Student: The target is an HD domain-containing protein from Bacillota.

Target sequence: MERFQKIIWNKRYKEEYEKLQNLEQGRQFCGHDMNHFLAVARLCYIFSLERNENLSKDIIYGTAFLHDLGRTVQYEKGISHEEAGAELAEIILKECDYEPEEIKVITEVIRNHRTGASEDHSFAEMFYLADKLSRDCIHCKARKDCYWPDDKKNDTYIC

Starting minibinder: GLSFLKSPEFRELVAKLYKRDFDEDEIAIFVRVNYGLKDLSLAEIRRAVREAIRRYKEYERRRQ

Modelled complex:
């Protein structure tokens, strides 16, 4: 079993993911479910191939599956989901046989992804763009009330 | 309870979270979990959050 597949079957991951779905029940704006995680992973992998970066699926999918799990802690304790998510990701990645170097890369991207991030992080930039560009703003039912400015909303699909 | 959603403390909390880039749903979920409001729907709490954000935005506009 590929290591990123071990993440989705990991007991700790499944418990946090289910908690996240329960907490976000009734959410009007963009949710944080497996369809989102998969869209981000697939788009980021496409970017990696197009840029000849050749990042592994274990890195890209591992990051995508874990990057928003920290929202459970954010909802419960008010700690930023980036910070809480990086800590949770380290535990889960160790349980899924990830190497220390891989864990460092993944947790750094999770902890530091933000609008206007440094250009020093090629994978971090790709992941941030995939996270933003994977959203369907064209047919979004919440578009009218969305807090994203019009120039941030996606007007095309990236394939 | 429902009275918390009308309090100055709630409005101050909402403004604080909104400045940290929490959206209306994130704020509503946080409030529901941490202030014992599980008997209220997320939609009810979100409505109060939306109004508090509207008031905060008006306050910020006047300061510019």
């Amino acid at each position: 079993m590929e290591r990123f597949q071990k993440i989705i079957w990991n007991k700790r991951y499944k418990e946090e993911y289910e908690k996240l779905q329960n907490l976000e029940q009734g959410r009007q704006f963009c949710g944080h479910d497996m369809n989102h995680f998969l869209a981000v992973a697939r788009l980021c992998y496409i970017f990696s191939l197009e840029r000849n970066e050749n990042l592994s699926k274990d890195i890209i999918y591992g990051t995508a599956f874990l990057h928003d799990l920290g929202r459970t802690v954010q909802y419960e304790k008010g700690i930023s989901h980036e910070e809480a998510g990086a800590e949770l990701a380290e535990i889960i990645l160790k349980e899924c046989d990830y190497e220390p170097e891989e864990i460092k890369v993944i947790t750094e991207v999770i902890r530091n992804h933000r609008t206007g991030a440094s250009e020093d992080h090629s994978f971090a930039e790709m992941f941030y763009l995939a996270d933003k560009l994977s959203r369907d703003c064209i047919h979004c039912k919440a578009r009218k009330d969305c807090y994203w400015p019009d120039d941030k909303k996606n007007d095309t699909y990236i394939c | 309870g429902l009275s918390f959603l009308k309090s100055p403390e709630f409005r101050e909390l909402v403004a604080k979270l909104y400045k940290r880039d929490f959206d209306e749903d994130e704020i509503a979920i946080f409030v529901r979990v941490n202030y014992g409001l599980k008997d209220l729907s997320l939609a009810e709490i979100r409505r109060a959050v939306r109004e508090a954000i509207r008031r905060y935005k008006e306050y910020e506009r006047r300061r510019q």

All structures and binding outcomes here are computed predictions, not measurements. What does Asp25Asn do to the binder?

Tutor: It ranks about the same, so the start remains the baseline. In helix 3, Asp25 hydrogen-bonds to the backbone of target Gln28 and Phe29; neutral Asn only rests against target Arg27. New hydrogen bonds elsewhere, to target Gln74 and Arg114, may compensate.

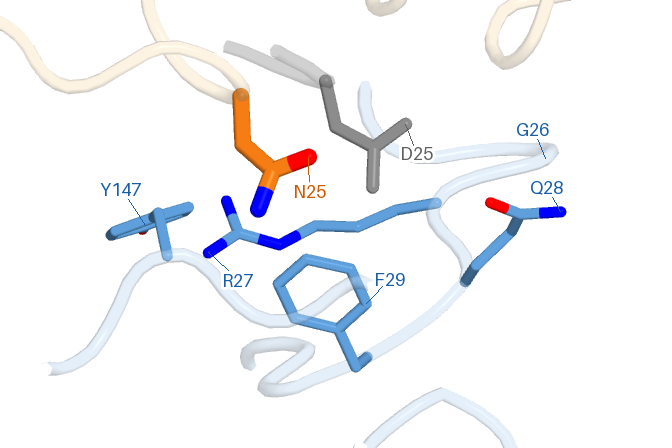
Asp25Asn beside target Arg27, Gln28 and Phe29, with the old side chain gray, the new one orange and target residues blue. Only one of the repeated predictions is pictured each time, with dashes for its possible hydrogen bonds; the description keeps to bonds found in a majority of the models.

Student: What about Glu26Asp?

Tutor: It is predicted to bind far better and becomes the baseline. Glu26, in helix 3, forms a salt bridge with target Arg71 and lies against target Tyr75. Asp keeps both and also pairs with target Arg27, so the shorter side chain probably places its negative charge better between the arginines. Binder Arg50 also gains a salt bridge to target Asp145.

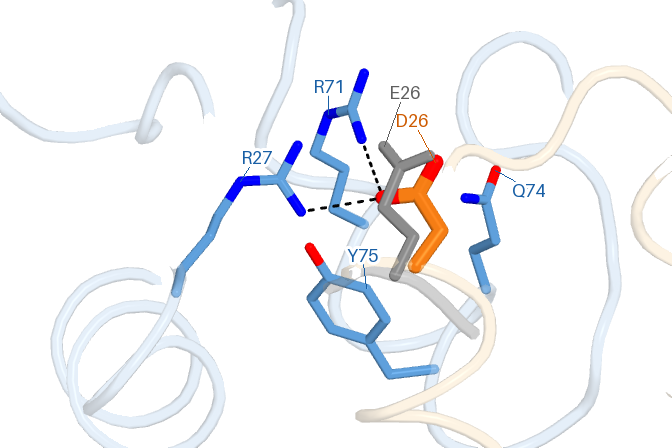
Glu26Asp with target Arg27, Arg71 and Tyr75.

Student: And Arg20Ser+Phe22Leu?

Tutor: The ranking hardly moves, and the baseline stays. Arg20, in helix 2, hydrogen-bonds to the backbone of target Gly78, while Phe22, in the following loop, touches target Gln74. Neither smaller replacement holds a steady contact, suggesting that these interactions are dispensable here.

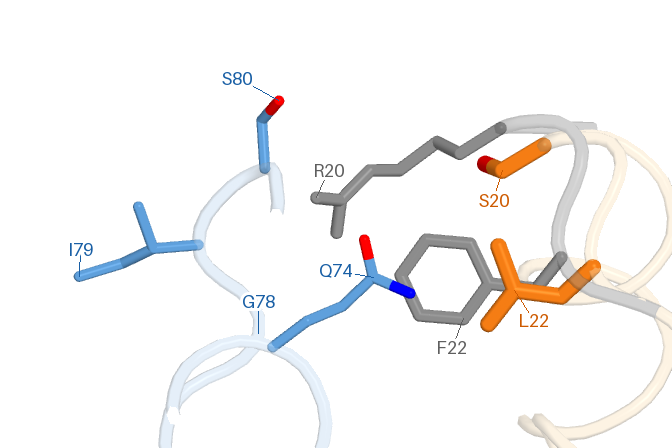
Arg20Ser+Phe22Leu near target Gln74 and Gly78.

Student: How does Val33Gln fare?

Tutor: No real difference is predicted, so Val stays. This helix 3 position trades contact with target Glu76 for contact with target Leu23. As in the previous trial, binder Arg50 lets go of target Asp145 at no evident cost, so that bridge seems inessential.

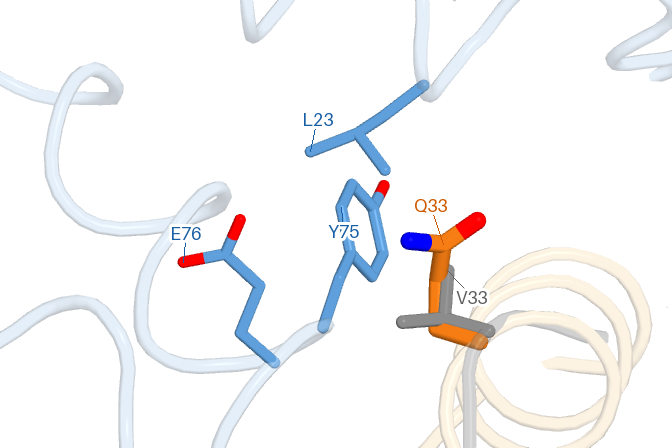
Val33Gln with target Leu23, Tyr75 and Glu76.

Student: What happens with Tyr18Phe+Phe22Trp?

Tutor: The pair ranks better, and both changes join the baseline. Position 18, in helix 2, has no stable target contact with either ring. Trp22 retains the contact with target Gln74 and extends to Gly78, where the absence of a side chain can leave room for a broad ring. That may explain the gain, but neither change is tested alone.

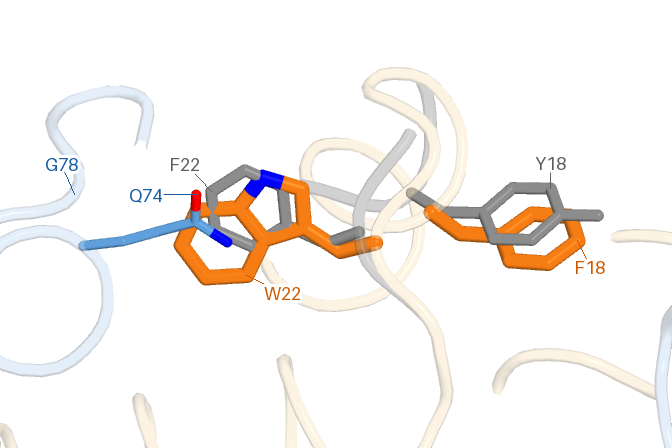
Tyr18Phe+Phe22Trp with target Gln74 and Gly78.

Student: What about Asp25Ala+Leu42Ala?

Tutor: This is expected to hurt, so it is dropped. Ala25 cannot accept hydrogen bonds from the backbone of target Gln28 and Phe29, and touches only Arg27. Ala42, in helix 4, still meets target Gly26, as Leu does. The lost bonds are a plausible cause, though either change could contribute.

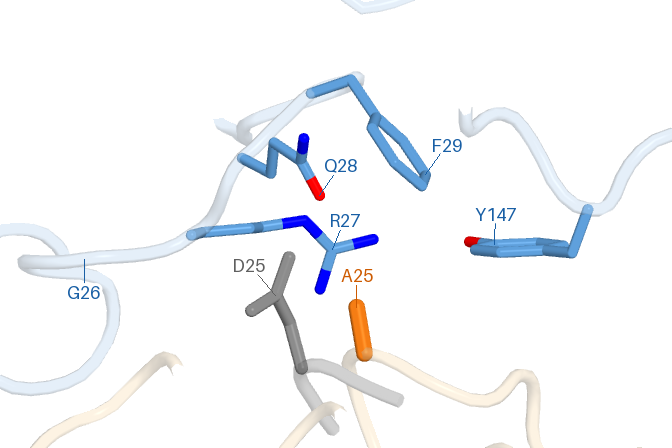
Asp25Ala beside target Arg27, Gln28 and Phe29.

Student: And Asp25Thr on its own?

Tutor: It ranks worse than the baseline. Thr likewise keeps only target Arg27, and binder Glu24 and Ile29 lose touch with target Phe29 and Leu23, respectively. Asp may hold this region in position. However, Asn sheds those contacts without penalty on the earlier baseline, so they cannot be the whole explanation.

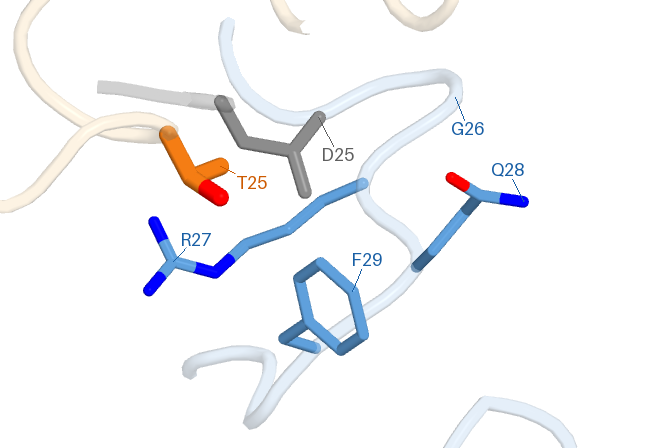
Asp25Thr with target Arg27, Gln28 and Phe29.

Student: What does Phe30Leu+Arg50Lys do?

Tutor: Predicted binding is worse, and neither change is kept. Phe30, in helix 3, spans target Tyr75 and Gly78, whereas Leu reaches only Tyr75. In helix 4, Lys50 gives up Arg's hydrogen bond to target Gln28 and only grazes Asp145. Losing the flat ring or Arg's branched, hydrogen-bonding tip could be responsible.

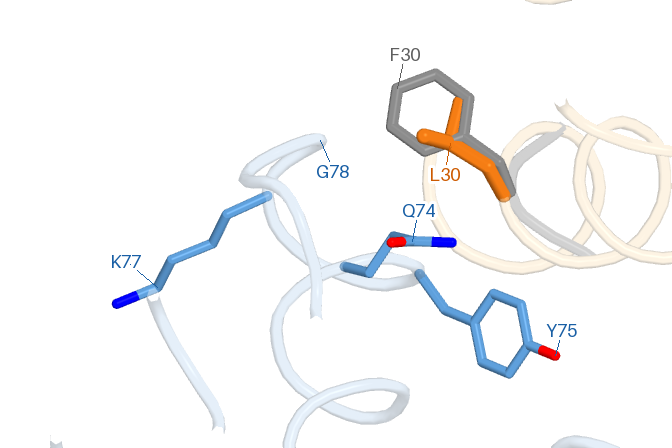
Phe30Leu near target Tyr75 and Gly78.

Student: How about Leu42Ser?

Tutor: The design ranks worse, so Leu stays. Leu42 sits against target Gly26, which small, polar Ser scarcely reaches, and binder Arg50 loses target Asp145. Nonpolar bulk probably helps seat helix 4 against this target loop.

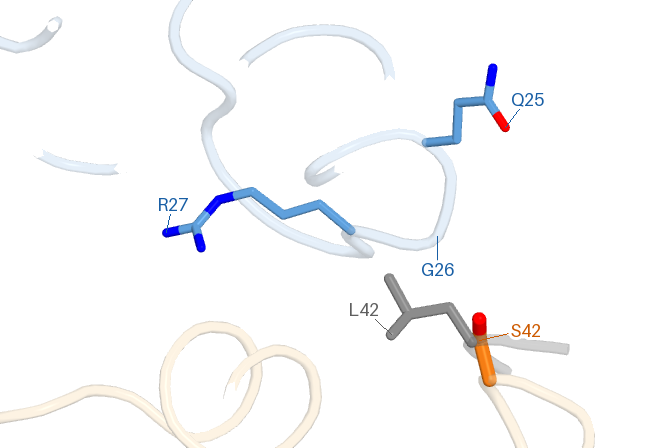
Leu42Ser beside target Gly26.

Student: And Arg20Leu+Asp25Glu?

Tutor: Together they are expected to hurt, leaving the baseline as it is. Leu20 loses the hydrogen bond to target Gly78 and just brushes Arg114. Glu25 gains a salt bridge with target Arg27 but misses the backbone bonds to Gln28 and Phe29. Since removing Arg20 is tolerated earlier, I suspect the longer acid fits poorly, though the pairing leaves that uncertain.

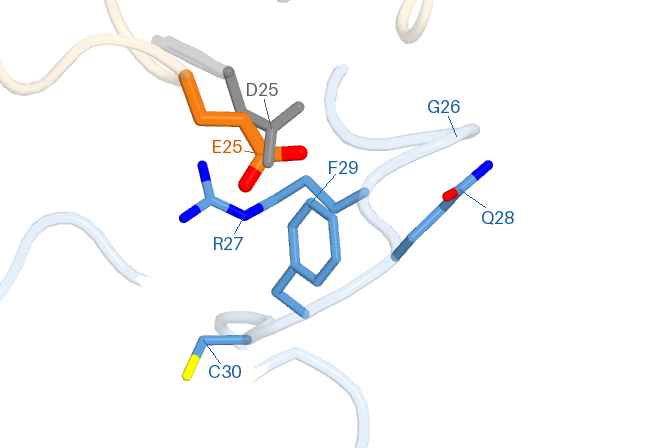
Asp25Glu with target Arg27, Gln28 and Phe29.

Student: What comes of Ile29Val+Phe30Ile?

Tutor: It ranks far worse and is set aside. Ile29, in helix 3, nestles against target Leu23, Glu24 and Tyr75; Val, one carbon smaller, loses Glu24. Ile30 keeps target Tyr75 but loses Gly78. Shrinking these neighbors probably loosens the packing around Tyr75, although their shares cannot be separated.

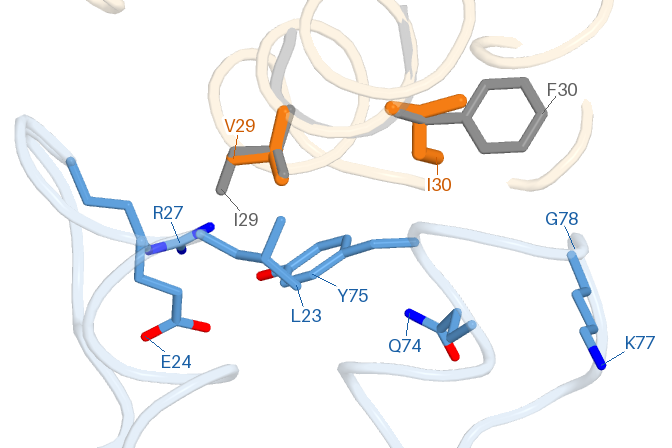
Ile29Val+Phe30Ile with target Leu23, Glu24, Tyr75 and Gly78.

Student: What about Glu24Pro+Leu42Met?

Tutor: It ranks level with the baseline, which stays. Early in helix 3, where proline is often tolerated, binder position 24 swaps contact with target Phe29 for Tyr147. Met42 covers target Gly26 as Leu does, consistent with a preference for a sizeable nonpolar side chain.

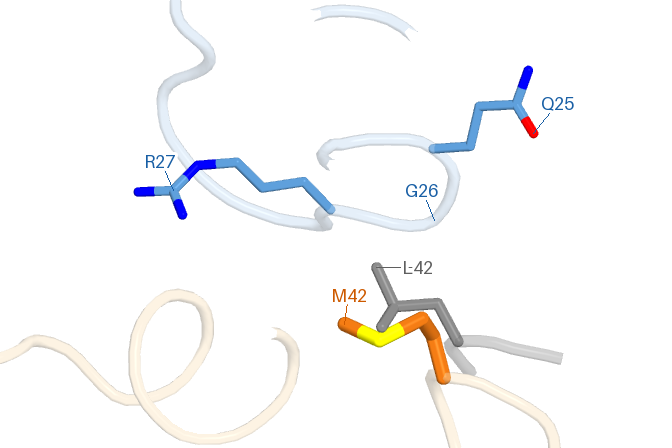
Leu42Met beside target Gly26.

Student: And Ile29Leu?

Tutor: It is predicted to bind far worse, so Ile remains. Leu still touches target Glu24 and Tyr75 but loses Leu23. The two side chains are equal in size and branch at different points, which suggests that shape matters here.

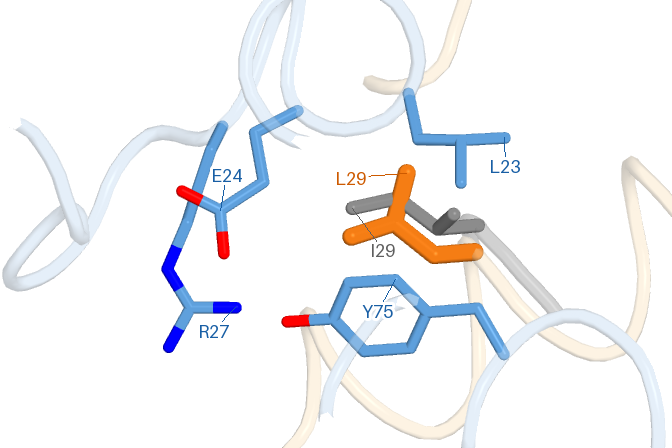
Ile29Leu with target Leu23, Glu24 and Tyr75.

Student: How does Asp21Gln+Arg46Gln do?

Tutor: That pair ranks worse and is not kept. Loop residue 21 goes from glancing contact with target Arg114 to a hydrogen bond through its own backbone. In helix 4, Gln46 preserves Arg's bond to the backbone of target Gly26 and still touches Gln28, but no longer hydrogen-bonds to it. Shorter reach may be the cost, though both changes also remove a charge.

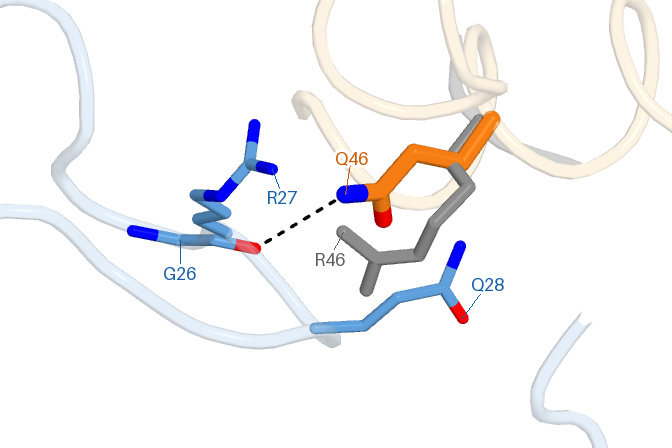
Arg46Gln with target Gly26 and Gln28.

Student: What about Ile29Met?

Tutor: It is expected to hurt greatly, so the baseline holds. Flexible, unbranched Met keeps target Glu24 and Tyr75 but, like Leu, misses Leu23. Being hydrophobic seems insufficient; Ile's particular shape appears to fit best.

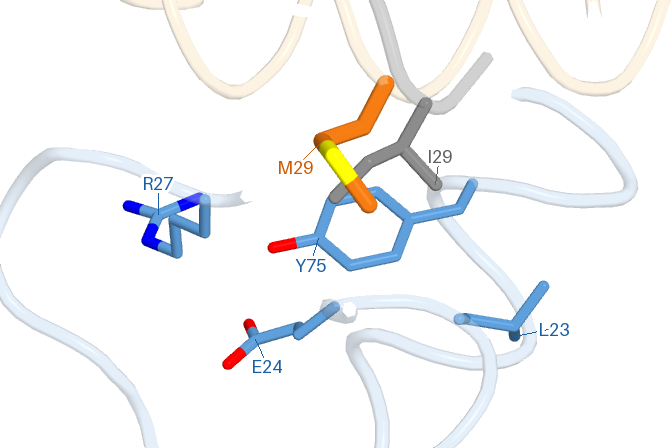
Ile29Met with target Leu23, Glu24 and Tyr75.

Student: And Asp25Trp+Asn34Ser?

Tutor: This ranks far worse and is discarded. Trp25 lies against target Arg27, Gln28 and Phe29 without Asp's backbone hydrogen bonds. In helix 3, the shorter Ser34 loses Asn's bond to the backbone of target Tyr75. Bulk apparently cannot replace these polar links, though either change may dominate.

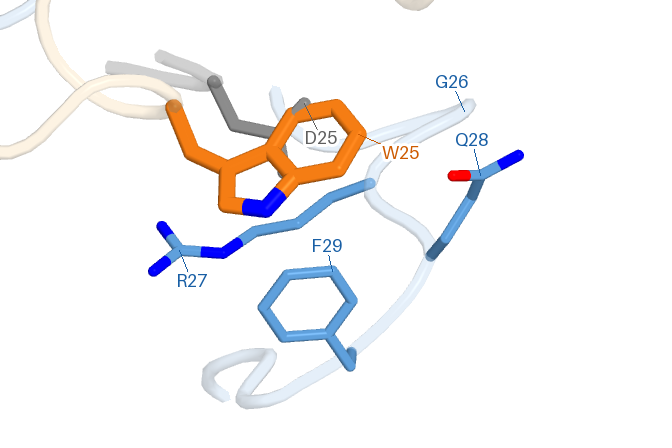
Asp25Trp with target Arg27, Gln28 and Phe29.

Student: Which design is best overall?

Tutor: The one carrying Tyr18Phe+Phe22Trp+Glu26Asp. It ranks far better than the start, and its interface is predicted with confidence.

Final sequence: GLSFLKSPEFRELVAKLFKRDWDEDDIAIFVRVNYGLKDLSLAEIRRAVREAIRRYKEYERRRQ

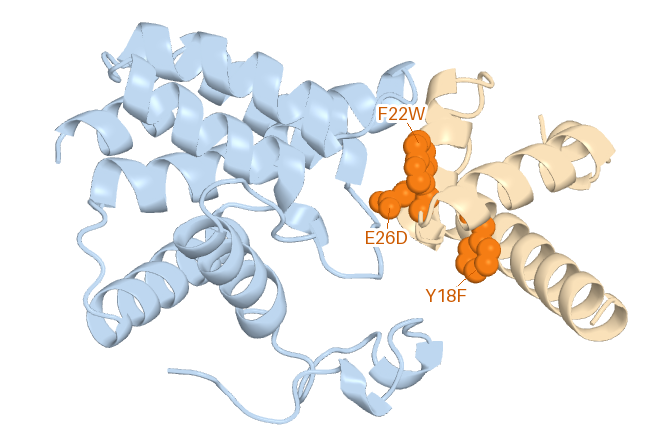
The final complex, with the target pale blue, the binder pale orange and the side chains that differ from the start as orange spheres.

Student: So what does this target want from a binder?

Tutor: The predictions favor an interface built on helix 3, with short acids and closely fitted nonpolar side chains. The clearest preferences are binder Asp26, between target Arg27 and Arg71, and Ile29, against target Leu23, Glu24 and Tyr75. They also favor Asp25 facing the backbone of target Gln28 and Phe29, and a sizeable nonpolar residue at binder position 42 over target Gly26.

Paired changes give less certain support to binder Trp22 with Phe18, an aromatic ring at 30, and hydrogen bonding from Asn34, Arg46 and Arg50. Binder positions 20, 24 and 33 look more forgiving. The predictions argue against reshaping Ile29, lengthening Asp26, putting Ser at 42, or replacing Asp25, where only Asn appears tolerated.